Designing a minibinder against a bacterial cupin

The starting design was a 66-residue minibinder directed at a bacterial cupin. All structures and binding effects described here were computed, and none was measured experimentally.

Target sequence: MQKVTAEPGWKWSLHIKPVAKTENCGKNHTLYMISGKLAASMNDGKVEEFGSGDVGNIPPGHDGWTVGDEPAVWLEILN

Starting binder sequence: SMVKEMRRIFEAIIKLKRAQGVRLERGIFSVVENPDGTTTATMAMVFIKEDGTKIIYPPLTIEEDN

Here is the predicted structure of the unmutated complex.
Amino acid sequence: MQKVTAEPGWKWSLHIKPVAKTENCGKNHTLYMISGKLAASMNDGKVEEFGSGDVGNIPPGHDGWTVGDEPAVWLEILN
Amino acid sequence: SMVKEMRRIFEAIIKLKRAQGVRLERGIFSVVENPDGTTTATMAMVFIKEDGTKIIYPPLTIEEDN
């Protein structure tokens, strides 16, 4: 289990994807939002936002970014 | 470990930007061992282009347990 803090302006496709060796794993990721807001865009074009107390299940091949002016903080759990 | 992976990513970003002719203005990679046995790692960078434009990589922090 990992706790992640991504400051405002963070975006996976901008900051991580250019140097990522693997864009995803073969498993879904489950996150539990502690504070702030995180957005995720899916391969089907849907965008979902997760705020404090939300649980999200994000399949591989997505993008993610911090929403607003507060840090996004979440726990990341693999299923 | 995720800390090792973060360090690799941090170094790879710097190498990529250097190859593009973009200068690193400030870079921080810190690792702290917490009293509860978890490890916290943070990376942050600011790059500057030749025209003076800054590219900001906001802090990303990961705390992992064993």

The binder's fourth strand lay along the target's N-terminal strand, with binder residues 59, 61 and 63 making backbone hydrogen bonds to target Glu7, Thr5 and Lys3. Between them, binder Leu60 packed against target Ala6 and Trp10, and binder Ile62 against target Gln2 and Val4. Binder Tyr57 and Pro58 met target His15, while the binder's first helix rested on target Ile16 and Val19.

Each candidate was made from, and compared with, the best design so far, called the template. Mutations always refer to the binder.

1. The combination p.Arg8Lys/p.Leu16Met/p.Thr61Ala/p.Glu63Pro was predicted to diminish binding sharply. No reliable pose emerged. Glu63 had paired with the backbone of target Lys3, and proline, which lacks an amide hydrogen, may have disrupted that strand. Lysine also preserved the like charge near target Lys21, though no mutation could be blamed individually.

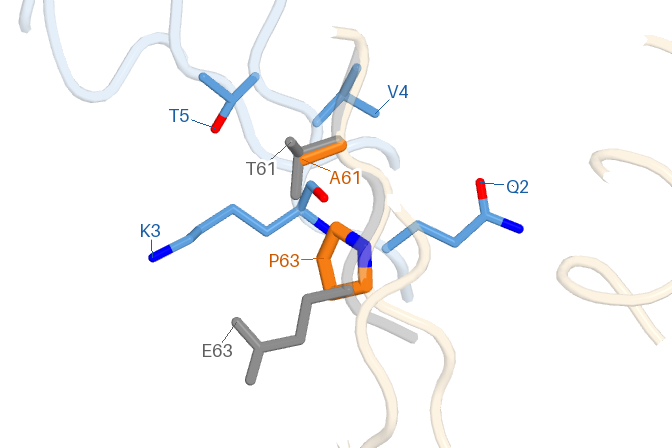
Mutations p.Thr61Ala/p.Glu63Pro overlaid on the template's pose beside target Gln2 to Thr5, with old side chains gray, new ones orange and target residues blue. Each close-up shows one of several predicted models, with close polar atoms joined by dashes; the text follows the consensus of the predictions, so the two can differ.

2. With p.Pro59Gly/p.Leu60Met/p.Glu63Leu/p.Glu64Leu, predicted binding fell steeply. The binder could no longer be placed with confidence. Glycine may have loosened the loop that bonded to target Glu7, while flexible methionine may have fitted target Ala6 and Trp10 less well than leucine.

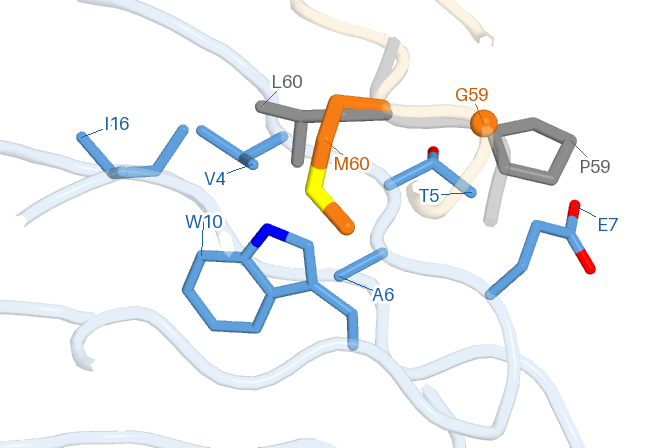
Mutations p.Pro59Gly/p.Leu60Met overlaid on the template's pose near target Ala6, Glu7 and Trp10.

3. The pair p.Ile13Glu/p.Tyr57Arg was predicted to diminish binding greatly. Ile13 in the helix had packed against target Val19, and Tyr57 in the third strand against target His15. Placing charges at both packing sites plausibly explained why no convincing pose remained.

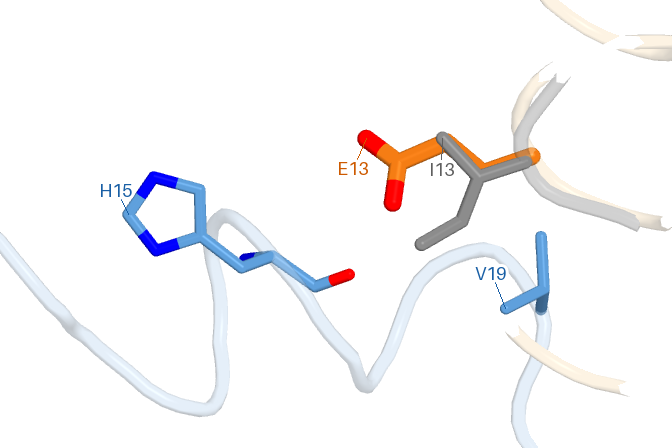
Mutation p.Ile13Glu overlaid on the template's pose near target His15 and Val19.

4. For p.Ile13Phe/p.Leu60His, the prediction was again much weaker binding. The binder's position became uncertain. Phenylalanine may have been too bulky against target Val19, or histidine too polar for the patch at target Ala6 and Trp10.

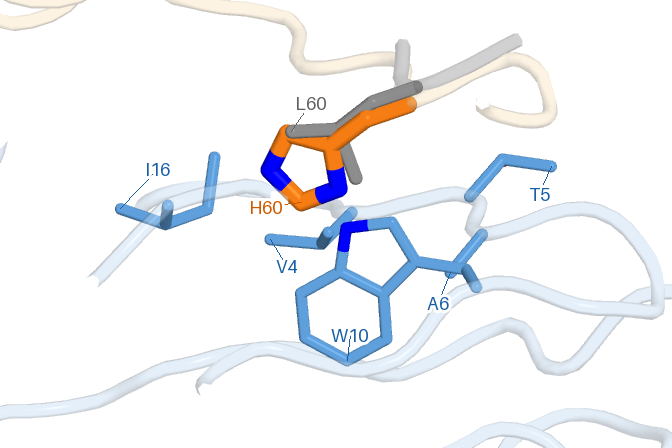
Mutation p.Leu60His overlaid on the template's pose near target Ala6 and Trp10.

5. Combining p.Pro58Asn/p.Leu60Ile was predicted to diminish binding severely. No dependable pose was found. Pro58 had nestled against target Glu7, Pro8, Gly9 and His15, and asparagine offered neither its rigidity nor its nonpolar ring. Isoleucine stayed hydrophobic but branches nearer the backbone, so altered shape may also have contributed.

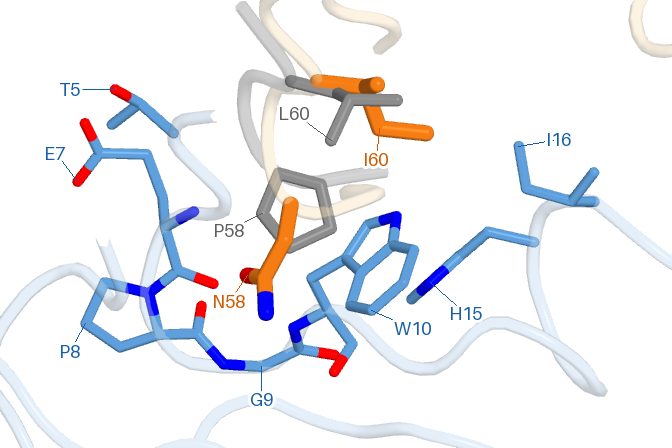
Mutations p.Pro58Asn/p.Leu60Ile overlaid on the template's pose near target Glu7 to Trp10 and His15.

6. On its own, p.Ala41Val was predicted to boost binding, and this candidate became the template. Position 41, in the second strand, made no sustained target contact before or after, and binder Met2 lost its packing against target Gln2. The contacts did not explain the gain, although valine's preference for strands may have steadied the binder's sheet.

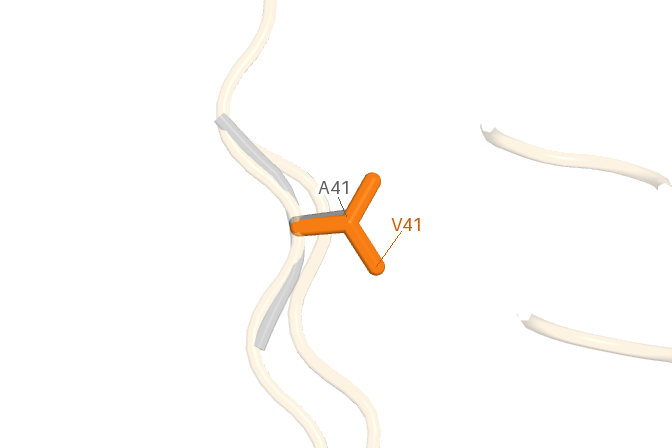
Mutation p.Ala41Val, with no target residue near enough to show.

7. The single mutation p.Leu60Thr was predicted to diminish binding drastically. Leucine's packing against target Ala6 and Trp10 gave way to an uncertain pose. Because nothing else changed, position 60 clearly mattered. Threonine suits strands, but was probably too short and polar to cover this hydrophobic patch.

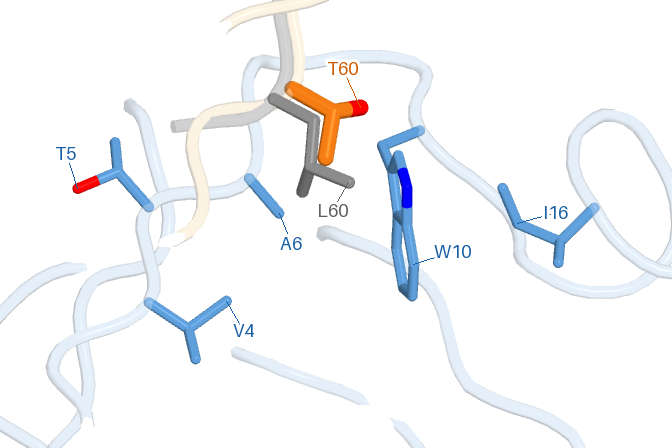
Mutation p.Leu60Thr near target Val4, Ala6, Trp10 and Ile16.

8. Together, p.Pro59Arg/p.Glu64Asp were predicted to boost binding, and both were carried forward. Arg59 retained the backbone bond and packing with target Glu7, and Asp64 still packed against target Gln2. Binder Asp65 gained packing and a hydrogen bond with target Met1, while binder Ile56 lost a backbone bond to target His15. The extended contact may have helped, as might a positive charge near target Glu7, although no salt bridge appeared.

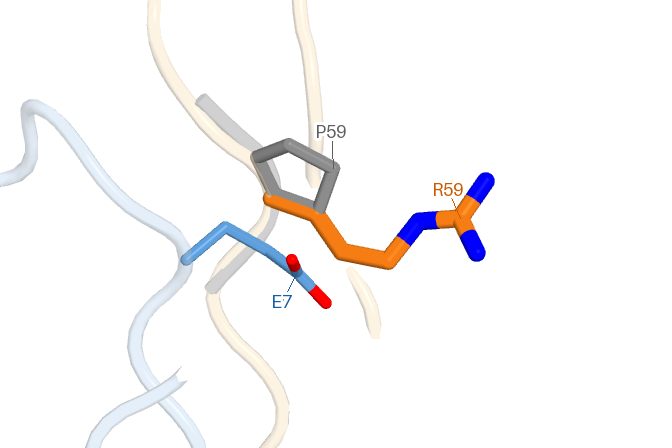
Mutation p.Pro59Arg beside target Glu7.

9. Predicted binding was essentially unchanged by p.Ile48Val, so the template stayed. Neither side chain at this second-strand position had lasting contact with the target, which fitted the indifference to losing one methyl group.

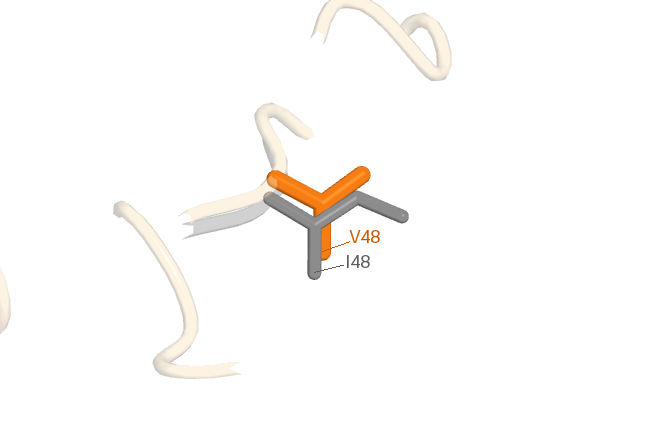
Mutation p.Ile48Val, with no target residue close enough to draw.

10. The set p.Ile9Ala/p.Leu16Ala/p.Glu63Asp/p.Asp64Glu was predicted to diminish binding markedly. In the helix, Ala9 gave up packing against target Ile16 and only grazed target Val19, while position 16 lost its already faint contacts. Positions 63 and 64 held theirs, but binder Asp65 lost its packing and a hydrogen bond with target Met1. Losses in two separate regions probably added up.

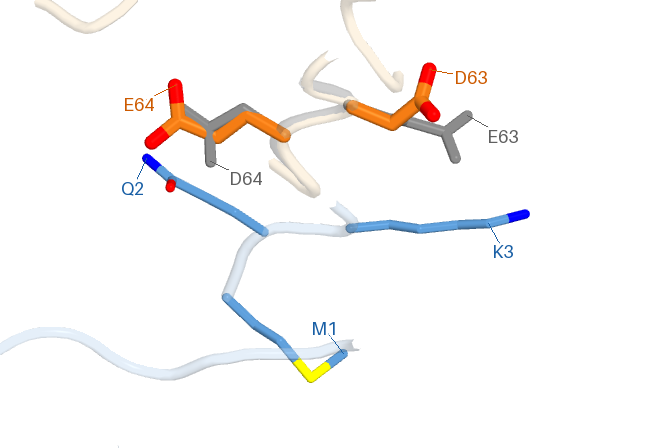
Mutations p.Glu63Asp/p.Asp64Glu beside target Met1, Gln2 and Lys3.

11. The charge reversal p.Arg59Glu was predicted to diminish binding heavily. Position 59 lost both its backbone bond and its packing with target Glu7, and binder Asp65 lost a hydrogen bond to target Met1. Repulsion between the two glutamates was the likely cause, since neutral proline and positive arginine had both held the contact.

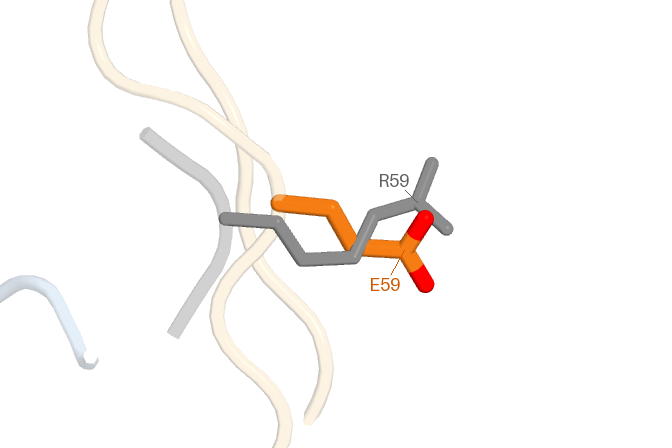
Mutation p.Arg59Glu, with the old binder overlaid on the new pose and no target residue near enough to show.

12. Making p.Ile13Val/p.Ile56Phe/p.Thr61Leu/p.Asp65Ser was predicted to diminish binding. Val13 still packed against target Val19, Leu61 kept the backbone bond to target Thr5, and Phe56 gained one to target His15. Ser65 preserved the hydrogen bonds to target Met1 but lost the packing. That loss may have counted, though these modest changes offered no clear explanation.

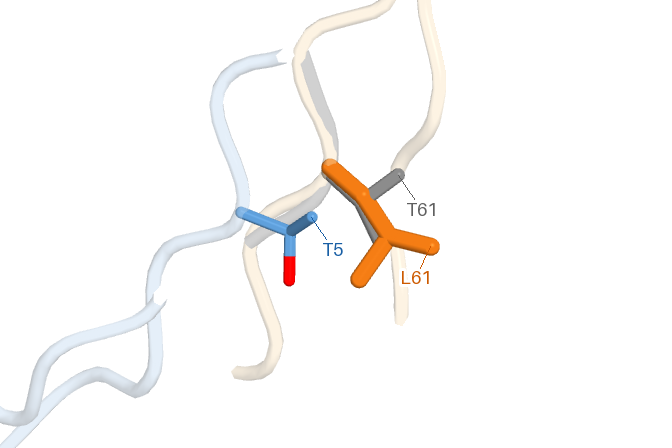
Mutation p.Thr61Leu beside target Thr5.

13. The combination p.Arg26Asp/p.Ala44Gly/p.Ile48Val/p.Thr61Ile was predicted to boost binding, and all four mutations entered the template. Positions 26, 44 and 48 had no persistent target contact. Ile61 kept the backbone bond to target Thr5 and added packing against it. Isoleucine shares threonine's strand-friendly branching and offers more nonpolar surface, making it a plausible contributor, but it was never tested alone.

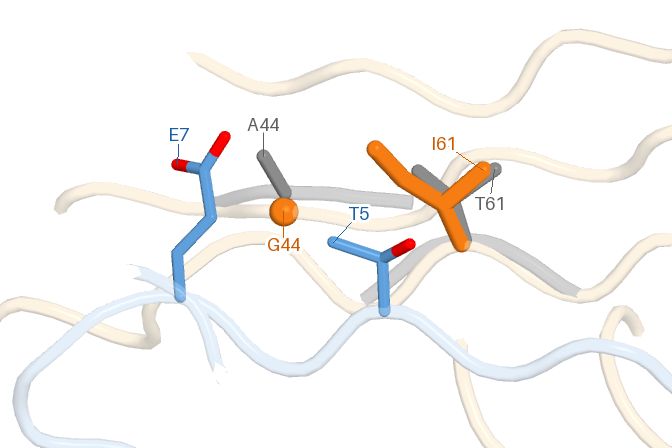
Mutations p.Ala44Gly/p.Thr61Ile with target Thr5 and Glu7.

14. With p.Ile9Leu/p.Ile13Ser/p.Pro58Asp/p.Ile61Glu, binding was predicted to diminish dramatically. No trustworthy pose survived. Three nonpolar side chains had become polar or charged: Ile13 against target Val19, Ile61 against target Thr5, and Pro58 against target Glu7 to Trp10 and His15. Asp58 may also have been repelled by target Glu7.

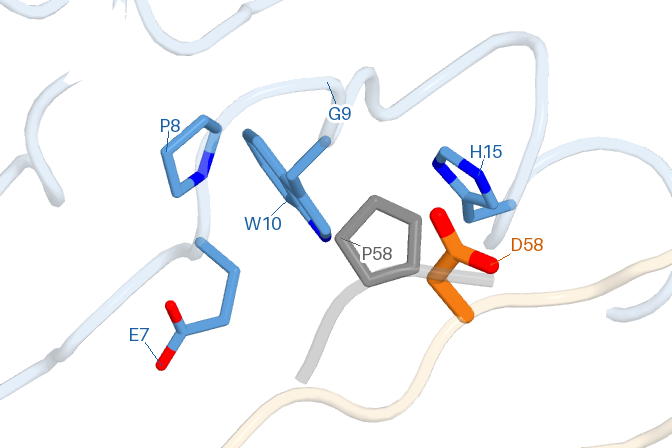
Mutation p.Pro58Asp near target Glu7 to Trp10 and His15.

15. A large drop in predicted binding followed p.Tyr57Asp/p.Arg59Tyr/p.Asp64Asn/p.Asp65Glu. The binder had no well-defined placement. Aspartate removed the ring that had packed against target His15, and tyrosine removed the positive charge beside target Glu7. Either could have mattered, as could the changes facing target Met1 and Gln2.

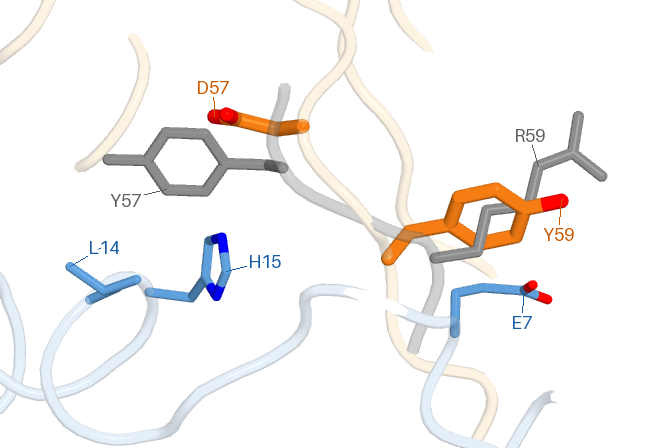
Mutations p.Tyr57Asp/p.Arg59Tyr near target Glu7, Leu14 and His15.

16. The pair p.Leu60Ile/p.Ile62Ala was predicted to diminish binding substantially. Ile60 still packed against target Ala6 and Trp10, but Ala62 only brushed target Lys3 and Val4, whereas Ile62 had packed against target Gln2 and Val4. Binder Met2 regained contact with target Gln2 without compensating. Lost bulk at 62 was the visible defect, although isoleucine at 60, also present in candidate 5, could have shared the blame.

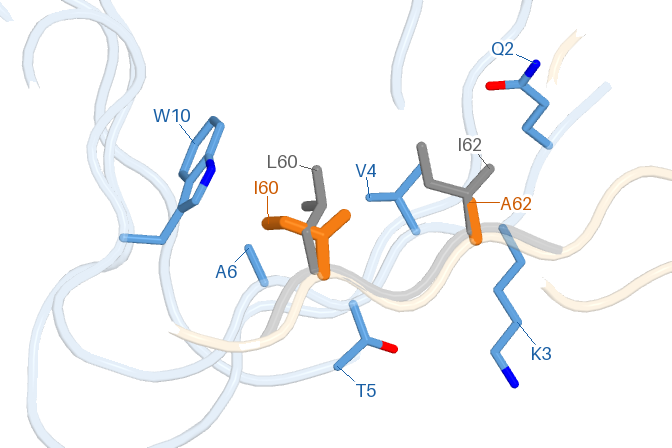
Mutations p.Leu60Ile/p.Ile62Ala along target Gln2 to Ala6 and Trp10.

17. Introducing p.Ile9Glu/p.Glu63Lys was predicted to diminish binding. Glu9 packed against target Ile16, which Ile9 had by now only skimmed, and Lys63 kept the backbone bond to target Lys3. Binder Asp65 lost a hydrogen bond to target Met1. A lysine facing another lysine, or a charge against a hydrophobic residue, may have carried the cost.

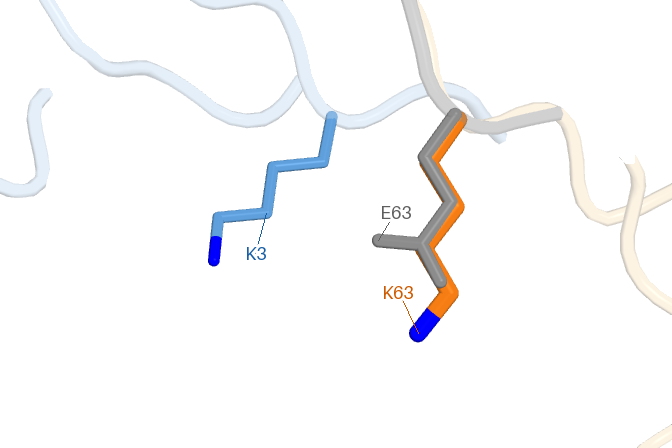
Mutation p.Glu63Lys beside target Lys3.

18. The set p.Ile9Val/p.Met43Gly/p.Ile56Val/p.Tyr57Val was predicted to diminish binding strongly. The contacts did not account for this: Val9 packed against target Ile16, Val56 still grazed target His15, and Val57 still packed against it. Binder Met2 and Leu16 gained packing, and binder Arg59 even formed a salt bridge with target Glu7. Glycine at 43, away from the interface, may have destabilized the sheet, or valine may have replaced the tyrosine ring poorly.

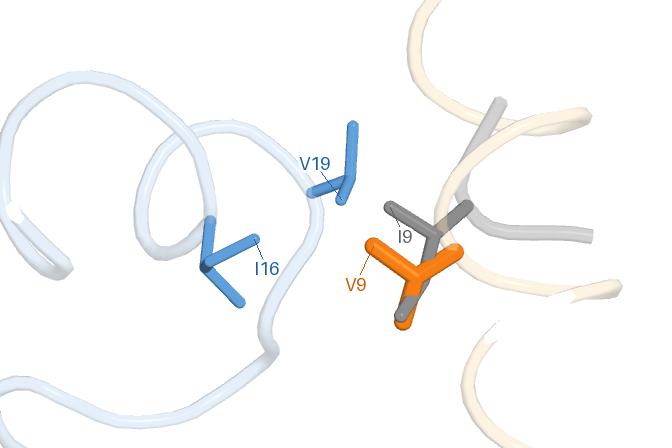
Mutation p.Ile9Val near target Ile16 and Val19.

19. For p.Leu60Arg/p.Asp64Thr, predicted binding was far weaker. No credible pose was obtained. Arginine put a long, charged side chain where leucine had covered target Ala6 and Trp10, a likely mismatch given candidate 7. The effect of changing Asp64, which had packed against target Gln2, could not be separated out.

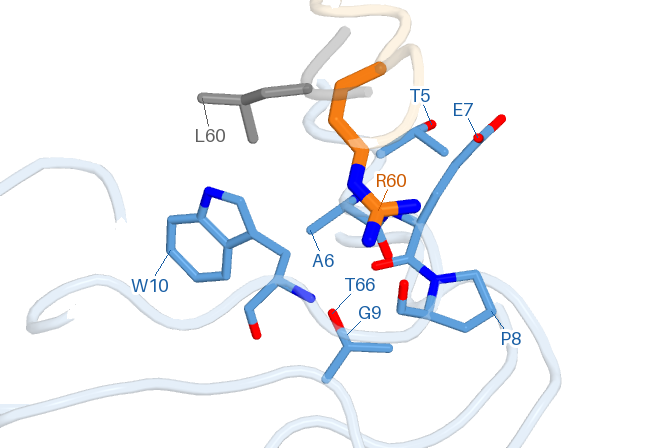
Mutation p.Leu60Arg overlaid on the template's pose near target Thr5 to Trp10.

The best design overall was candidate 13, which carried p.Arg26Asp/p.Ala41Val/p.Ala44Gly/p.Ile48Val/p.Pro59Arg/p.Thr61Ile/p.Glu64Asp relative to the start. It was predicted to bind far better than the starting design, and its interface was modelled with confidence.

Final binder sequence: SMVKEMRRIFEAIIKLKRAQGVRLEDGIFSVVENPDGTTTVTMGMVFVKEDGTKIIYPRLIIEDDN

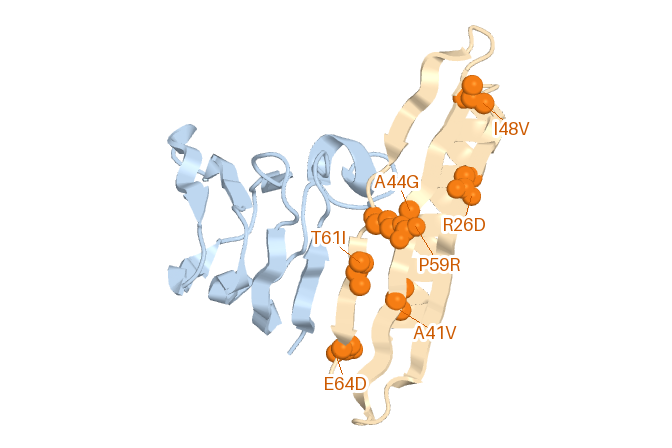
The final complex, with the target pale blue, the binder pale orange and side chains that differ from the start as orange spheres.

For this target, the predictions favored a binder strand paired with target Met1 to Glu7 through backbone bonds from binder positions 59, 61, 63 and 65. The clearest side-chain requirements came from single mutations: position 60 needed more than a small polar residue against target Ala6 and Trp10, with leucine doing best, and position 59 needed to avoid negative charge beside target Glu7, with arginine in the best design.

Evidence from combined mutations favored isoleucine at binder positions 61 and 62 against target Thr5 and Val4, proline at 58 against the target's Glu7 to Trp10 loop, tyrosine at 57 against target His15, and acidic residues at 63 to 65. In the binder's helix, nonpolar Ala12 and Ile13 covered target Val19. Away from the interface, valine at 41 also improved predicted binding. The predictions argued against putting polar or charged groups at 13, 57, 58 or 60, shrinking the side chain at 62, and placing proline or lysine at 63.